The target is a winged helix-turn-helix domain-containing protein from Bacillaceae.

Target sequence (residues written without a prefix): MDKDNGFPNNKQLREATLIALEELGGSAKTQDINAKVIELLEIPEDIVKLPHPDGVCTLLDYRLRWARTDLKGIRSIENTKRGIWSLVHIQKNDFN

Starting antibody Fv (heavy chain H:, light chain L:, each numbered sequentially): VH: QVQLQESGAEVMKPGASVKISCKATGYTFTDYFMEWVKQRPGHGLEWIGEIFPGDGFTYYNEKFKGKATFTADTSSNTAYMQLSSLTSEDSAVYYCARNDHEGNYWGQGTTLTVSS VL: DIELTQSPATLSVTPGDSVSLSCRASQSILWFLHWYQQKSHESPRLLIKYDSERESGIPSRFSGSGSGTDFTLSINSVETEDFGMYFCQQSEDEPRTFGGGTKLEIK

Backbone model:
């Protein structure tokens, strides 16, 4: 994986999110997914700690929400419970 | 109501630089990506790249690296694109846009004419 | 870069006709394909996102289908306000790219 001097791009965040979910057994809490993504992409701590301007979450947490929204948009993941995301099981030509 | 207001049309000479602005209203400027798109007659639409004003990240189409530079002024909620070393190939309409899961919003376009 | 090839370049139709516009990607883009309409002297307008999801406020006569490399925008019973340019755009990889467009014009 290419290391850069800044934030991961959207494609990197999406792909790492899918890998994280797979490694976590196909379903996980948002915070566990995000922690795994940070590990997988080796995101520097100074990037991880950047605050979102609203002061509620980190900037990275906010960007990861957009990655999950993209993955939901293409039907790769679904929000199965509040704060729980799951891989969409697409086996044997099942459409979702 | 989300609105993106671009700066007015520009007529420039080859070799100059120009800075196009995009003022955002009706939403939190630092929370969303801002994209830039070039449209030339007969050449369709070209994605130039994007900036996330909240963290300052930029992604450029390789074709536009060295040509375009994005900045954002969070005190004025304004994104900027600077185009350098202008040539006739830079004559186009330039759009800023915010396209995400919450909506699709485009500026009115800025016409740049580079006269030889 | 991922190339998007739109066909046909021009469709000439009478209001009430149904049409299909094609967009083909040079490699798989999964469902990261979006459709835009652009009328004369206007900014582009998003119609369909993620292949088949209509944007809010878009009439149901517009629908999208496809996956991977082959995508179709269908307009069932074209109305006079539908004439203009249609572009596909992919967001699977950077740079994001647009197709060359299809012009929908009155016959």
């Amino acid at each position: 994986m290419d290391k850069d001097n800044g934030f991961p791009n959207n494609k990197q965040l999406r792909e790492a999110t899918l890998i994280a979910l797979e490694e976590l057994g196909g379903s996980a809490k948002t915070q566990d997914i995000n922690a795994k993504v940070i590990e997988l992409l080796e995101i520097p701590e100074d990037i991880v700690k950047l605050p979102h301007p609203d002061g509620v979450c980190t900037l990275l947490d906010y960007r990861l929400r957009w990655a999950r929204t993209d993955l939901k948009g293409i039907r790769s993941i679904e929000n199965t419970k509040r704060g729980i995301w799951s891989l969409v099981h697409i086996q044997k030509n099942d459409f979702n | 109501q989300v609105q993106l207001q671009e700066s007015g049309a520009e007529v420039m000479k080859p070799g100059a630089s120009v800075k196009i602005s995009c003022k955002a209203t009706g939403y939190t400027f630092t929370d969303y990506f801002m994209e830039w798109v070039k449209q030339r007659p007969g050449h369709g639409l070209e994605w130039i790249g994007e900036i996330f004003p909240g963290d300052g990240f930029t992604y450029y189409n390789e074709k536009f690296k060295g040509k375009a530079t994005f900045t954002a002024d969070t005190s004025s909620n304004t994104a900027y694109m600077q185009l350098s070393s202008l040539t006739s190939e830079d004559s186009a309409v330039y759009y800023c846009a915010r396209n995400d899961h919450e909506g699709n919003y485009w500026g009115q376009g800025t016409t740049l004419t580079v006269s030889s | 870069d991922i190339e998007l090839t739109q066909s046909p370049a021009t469709l000439s139709v009478t209001p009430g006709d149904s049409v299909s516009l094609s967009c083909r990607a040079s490699q798989s883009i999964l469902w990261f394909l979006h459709w835009y309409q652009q009328k004369s002297h206007e900014s582009p307008r998003l119609l369909i996102k993620y292949d088949s999801e209509r944007e809010s406020g878009i009439p149901s006569r517009f629908s999208g289908s496809g996956s991977g490399t082959d995508f179709t925008l269908s307009i069932n019973s074209v109305e006079t306000e539908d004439f203009g340019m249609y572009f596909c755009q992919q967001s699977e990889d950077e740079p994001r790219t647009f197709g060359g467009g299809t012009k929908l014009e009155i016959k």

Nothing here was measured experimentally; all structures and binding effects are computational predictions.

Design 1 makes H:G54L + L:Y50H in the starting Fv, the initial reference. H:G54 in CDR-H2 grazes P53, while L:Y50 in CDR-L2 hydrogen-bonds to D70 and rests against D70, G73 and I74. The change is predicted to hurt binding badly, and the reference stays. No reliable pose emerges, so there are no new contacts to read. Histidine may be too short to replace the tyrosine, or leucine may strain a turn that needs glycine.

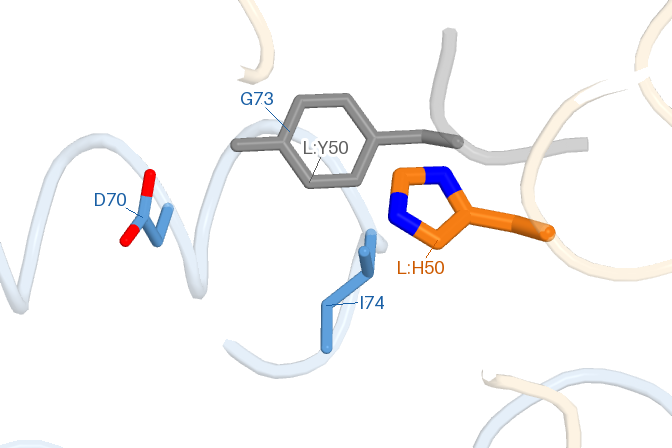
L:Y50H beside D70, G73 and I74, with the old side chain in gray, the new one in orange and target residues in blue. In every panel, a dashed line is a polar contact in that particular model; only those that persist from model to model count as bonds in the text.

Design 2 is L:S91T, at a CDR-L3 serine that only brushes R14. With it in place, the binder roughly matches the reference in predicted binding, and the mutation is not kept. Threonine is just as peripheral, so its extra methyl probably has little to do. Elsewhere, H:F57 picks up N5.

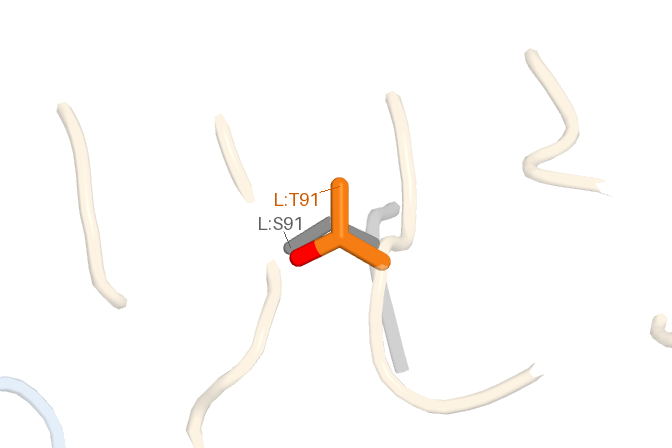
L:S91T, with no target residue near enough to draw.

Design 3 combines H:D31F + H:F57H. H:D31 in CDR-H1 makes a backbone hydrogen bond to Y62, and H:F57 in CDR-H2 lies against F7. This variant is predicted to bind the target far better and becomes the reference. H:F31 keeps the backbone bond and covers the loop residues H52, P53 and D54, while H:H57 retains F7 and hydrogen-bonds to N5. Other new contacts join H:F52 to P53, H:Y59 to D2 and framework H:K65 to D4. An aromatic ring plausibly suits this loop better than an acid near D54, though either mutation could drive the gain.

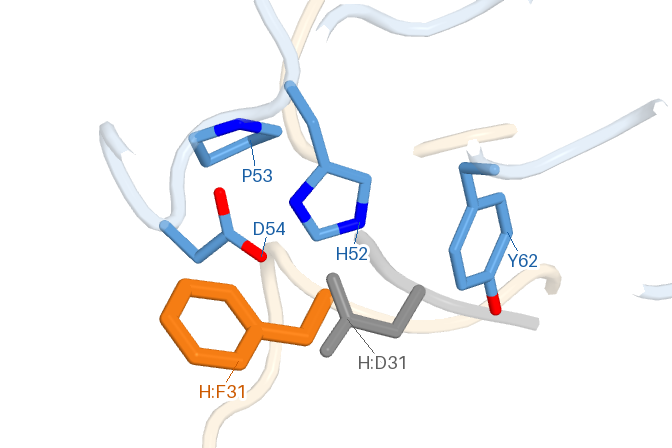
H:D31F with H52, P53, D54 and Y62.

Design 4 is H:D55I + H:H101P. H:D55 in CDR-H2 now hardly reaches L59, and H:H101 in CDR-H3 sits on W66 and T69. The pair strengthens predicted binding, and both mutations enter the reference. H:I55 packs against L59 and H:P101 keeps the histidine's partners, although H:T30 loses P53. Isoleucine is a natural match for leucine, and proline may stiffen the loop against W66.

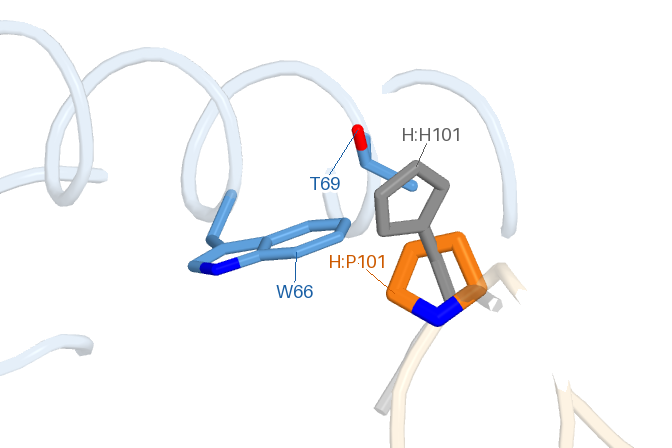
H:H101P with W66 and T69.

Design 5, H:P101H, restores histidine in place of the proline lying on W66 and T69. Predicted affinity shows a steep decline from the reference, so proline stays. Histidine touches the same residues and even adds a hydrogen bond to the W66 backbone, so contacts do not explain the drop. This reversal isolates proline as important, perhaps through its rigidity or compact shape.

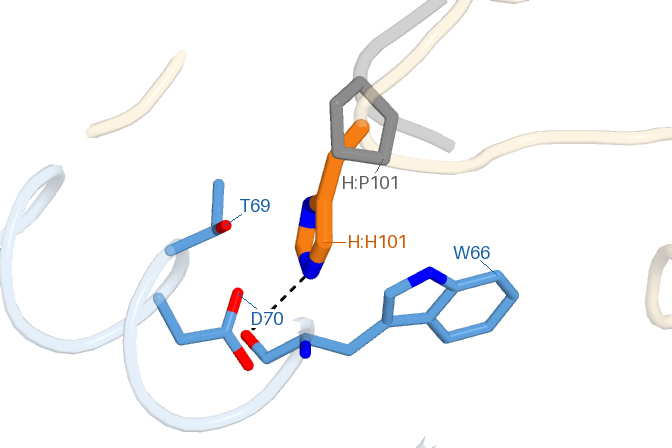
H:P101H with W66, T69 and D70.

Design 6 is L:W31R, replacing a CDR-L1 tryptophan that touches I74, R75 and N96. Predicted binding goes up, and this becomes the reference. Arginine keeps I74 and R75, while H:T30 regains P53, H:H57 settles against F7 and H:Y59 loses N5. The local contacts give no clear reason for the gain, especially as the new positive charge sits close to R75.

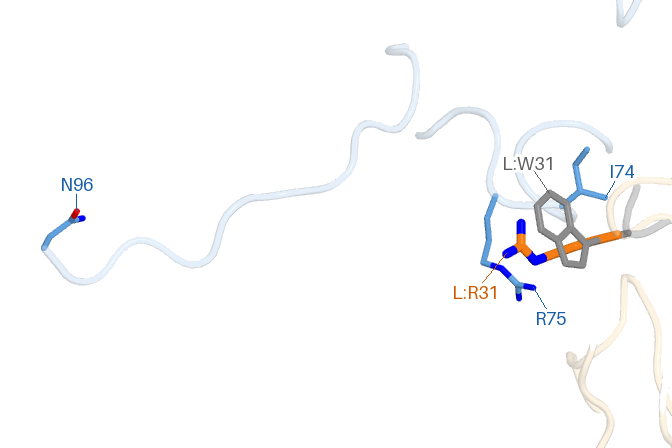
L:W31R with I74, R75 and N96.

Design 7 pairs H:H57Y + L:R31D. H:H57 rests on N5 and F7, and L:R31 on I74 and R75. The change hurts predicted binding and is dropped. The tyrosine additionally reaches L50, and the aspartate forms salt bridges with R75 and K92, but H:F52 loses Y62 and H:I55 loses P53. The larger ring may disturb CDR-H2 packing. Whichever mutation is responsible, the new charge pairing does not rescue the design.

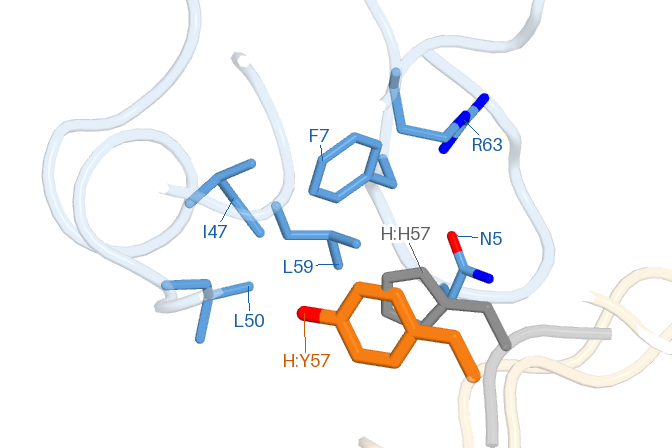
H:H57Y with N5, F7, I47, L50, L59 and R63.

Design 8 is H:Y32K + L:F32I. H:Y32 in CDR-H1 only skims W66, while L:F32 in CDR-L1 lies across R14, D70 and I74. With these in place, the binder is predicted to underperform the reference, and neither is kept. Lysine brings a positive charge near R65, and isoleucine no longer reaches I74. Heavy-chain contacts also rearrange, with the H:F31 backbone bond moving from Y62 to H52. Repulsion and lost packing are both plausible costs.

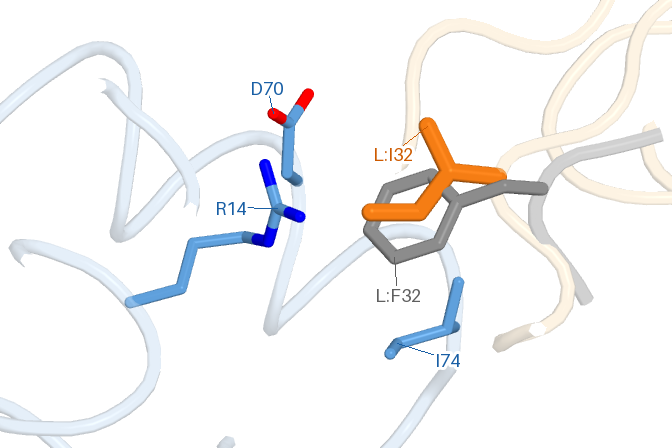
L:F32I with R14, D70 and I74.

Design 9 makes L:E92W + L:D93L in CDR-L3. L:E92 forms salt bridges with K11 and R14 and a backbone hydrogen bond to R14, though it sits near the like-charged E15. L:D93 also pairs with K11. This variant is expected to bind much worse and is discarded. Tryptophan keeps the backbone bond and both new side chains touch K11, but the salt bridges are gone. Hydrophobic contact appears a poor substitute for charge on this basic patch.

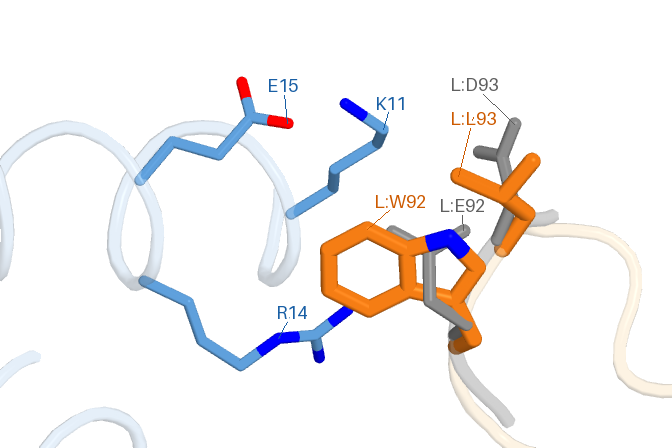
L:E92W + L:D93L with K11, R14 and E15.

Design 10 is L:S52W, at a CDR-L2 serine that hydrogen-bonds to R75. The mutation leaves predicted binding about as it is and is not carried forward. Tryptophan leans on R75 and bonds to the G73 backbone instead, while H:T30 loses P53. One set of interactions seems to be traded for another of similar worth.

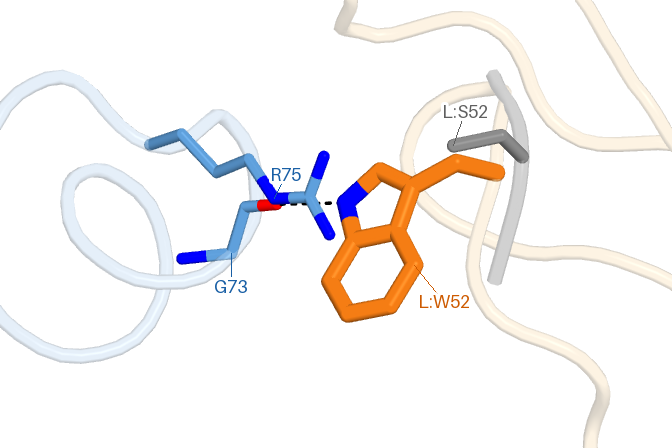
L:S52W with G73 and R75.

Design 11 combines L:R31Y + L:F32L. The arginine touches I74 and R75, and the phenylalanine touches R14, D70 and I74. Predicted affinity declines, and the reference stands. Tyrosine gives up R75 and hydrogen-bonds to the backbone of K92 and N93, while leucine keeps the phenylalanine's partners. Meanwhile, H:F52 loses Y62, H:I55 loses P53 and H:H57 loses N5. That loosening of CDR-H2 may outweigh the new bonds, but it cannot be assigned to either mutation.

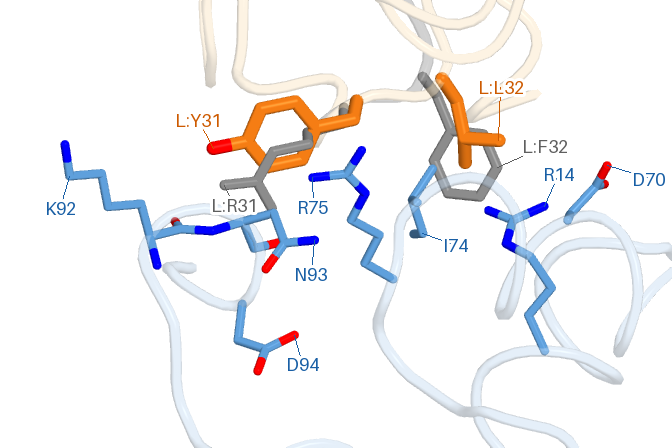
L:R31Y + L:F32L with R14, D70, I74, R75, K92, N93 and D94.

Design 12 is H:T30L, at a CDR-H1 threonine resting on P53. Predicted binding is flat against the reference, so threonine stays. Leucine makes only glancing contact with P53. This contact has come and gone in other designs and probably contributes little.

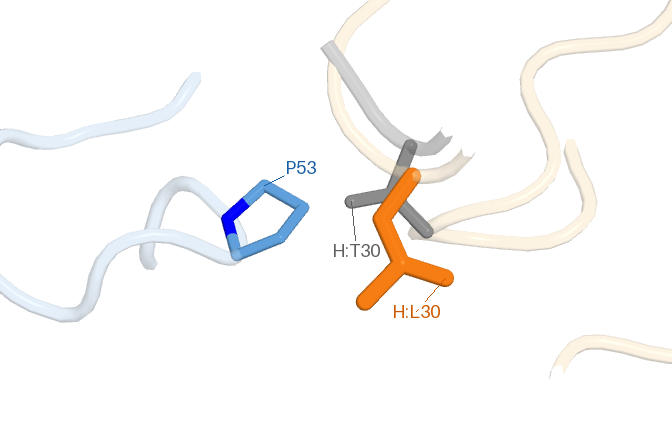
H:T30L with P53.

Design 13 is L:D93Y, replacing the aspartate that lies against K11 and forms a salt bridge with it. The change is predicted to hurt binding and is not kept. Tyrosine preserves the packing but cannot pair charges. Together with the leucine in design 9, this suggests that the negative charge is what counts here.

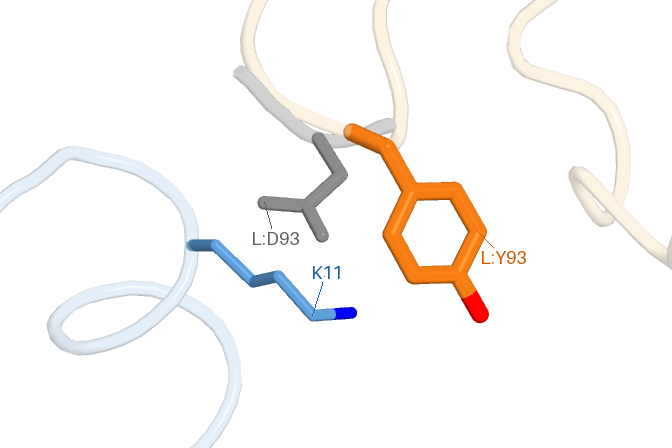
L:D93Y with K11.

Design 14 is H:F52I + L:F32Y. H:F52 in CDR-H2 sits among P53, L59 and Y62, and L:F32 spans R14, D70 and I74. With both in place, the binder falls far short of the reference in predicted binding, and the pair is dropped. The pose shifts: isoleucine touches L50 instead, and tyrosine contacts N10 and hydrogen-bonds to D70 but leaves R14 and I74. H:F31 also loses H52, H:H57 loses F7 and L:L30 loses I74. Either phenylalanine, or both, may help hold the Fv in position.

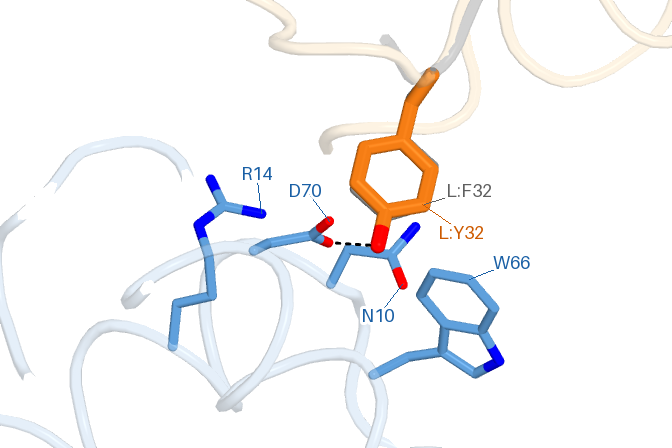
L:F32Y with N10, R14, W66 and D70, the old binder overlaid on the new pose.

Design 15 is L:D51S, at a CDR-L2 aspartate that forms a salt bridge with R75. This variant is predicted to bind about the same, and the reference is unchanged. Serine makes no persistent contact with the target. The bridge therefore seems dispensable, perhaps because water competes well for the charges here.

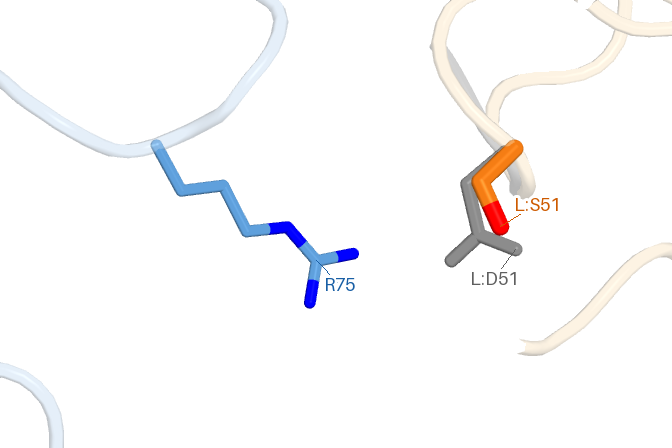
L:D51S with R75.

The best overall is design 6, which carries H:D31F + H:D55I + H:F57H + H:H101P + L:W31R. It has a confidently modelled interface and is predicted to bind far better than the starting Fv.

Its sequence: VH: QVQLQESGAEVMKPGASVKISCKATGYTFTFYFMEWVKQRPGHGLEWIGEIFPGIGHTYYNEKFKGKATFTADTSSNTAYMQLSSLTSEDSAVYYCARNDPEGNYWGQGTTLTVSS VL: DIELTQSPATLSVTPGDSVSLSCRASQSILRFLHWYQQKSHESPRLLIKYDSERESGIPSRFSGSGSGTDFTLSINSVETEDFGMYFCQQSEDEPRTFGGGTKLEIK

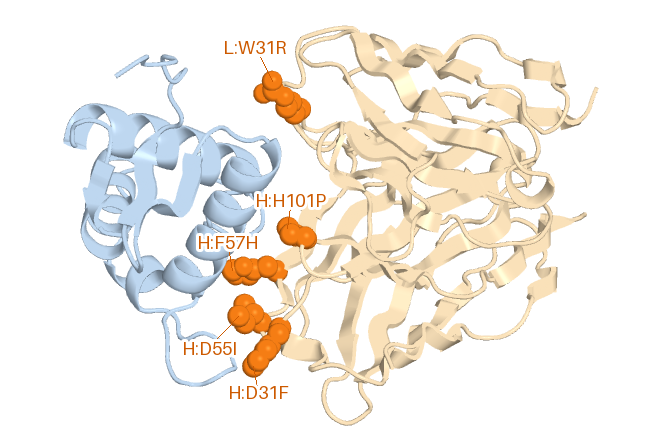
The whole final complex, with the target in pale blue, the binder in pale orange and side chains that differ from the start as orange spheres.

The predictions favor a binder that packs closely against the P53 loop and the helix carrying L59, Y62 and W66, and offers acidic side chains to K11 and R14. Single mutations give the firmest support to proline at H:101 on W66 and T69, aspartate at L:93 against K11, and arginine over tryptophan at L:31 beside I74 and R75.

Evidence from paired mutations is less specific. It favors phenylalanine at H:31 and H:52 around P53 and Y62, histidine at H:57 by N5 and F7, and glutamate at L:92 by K11 and R14. It also favors keeping the aromatics L:F32 and L:Y50 over D70 and I74. H:I55 fits against L59, but has no demonstrated benefit of its own. H:30, L:51, L:52 and L:91 tolerate the substitutions tried without a predicted gain.

The predictions argue against removing the CDR-L3 acids or returning H:101 to histidine, and more tentatively against shrinking the interface aromatics, adding bulk at H:G54 or placing a positive charge near R65. An extra hydrogen bond or salt bridge is not enough to favor a design, particularly when existing packing is lost along the way.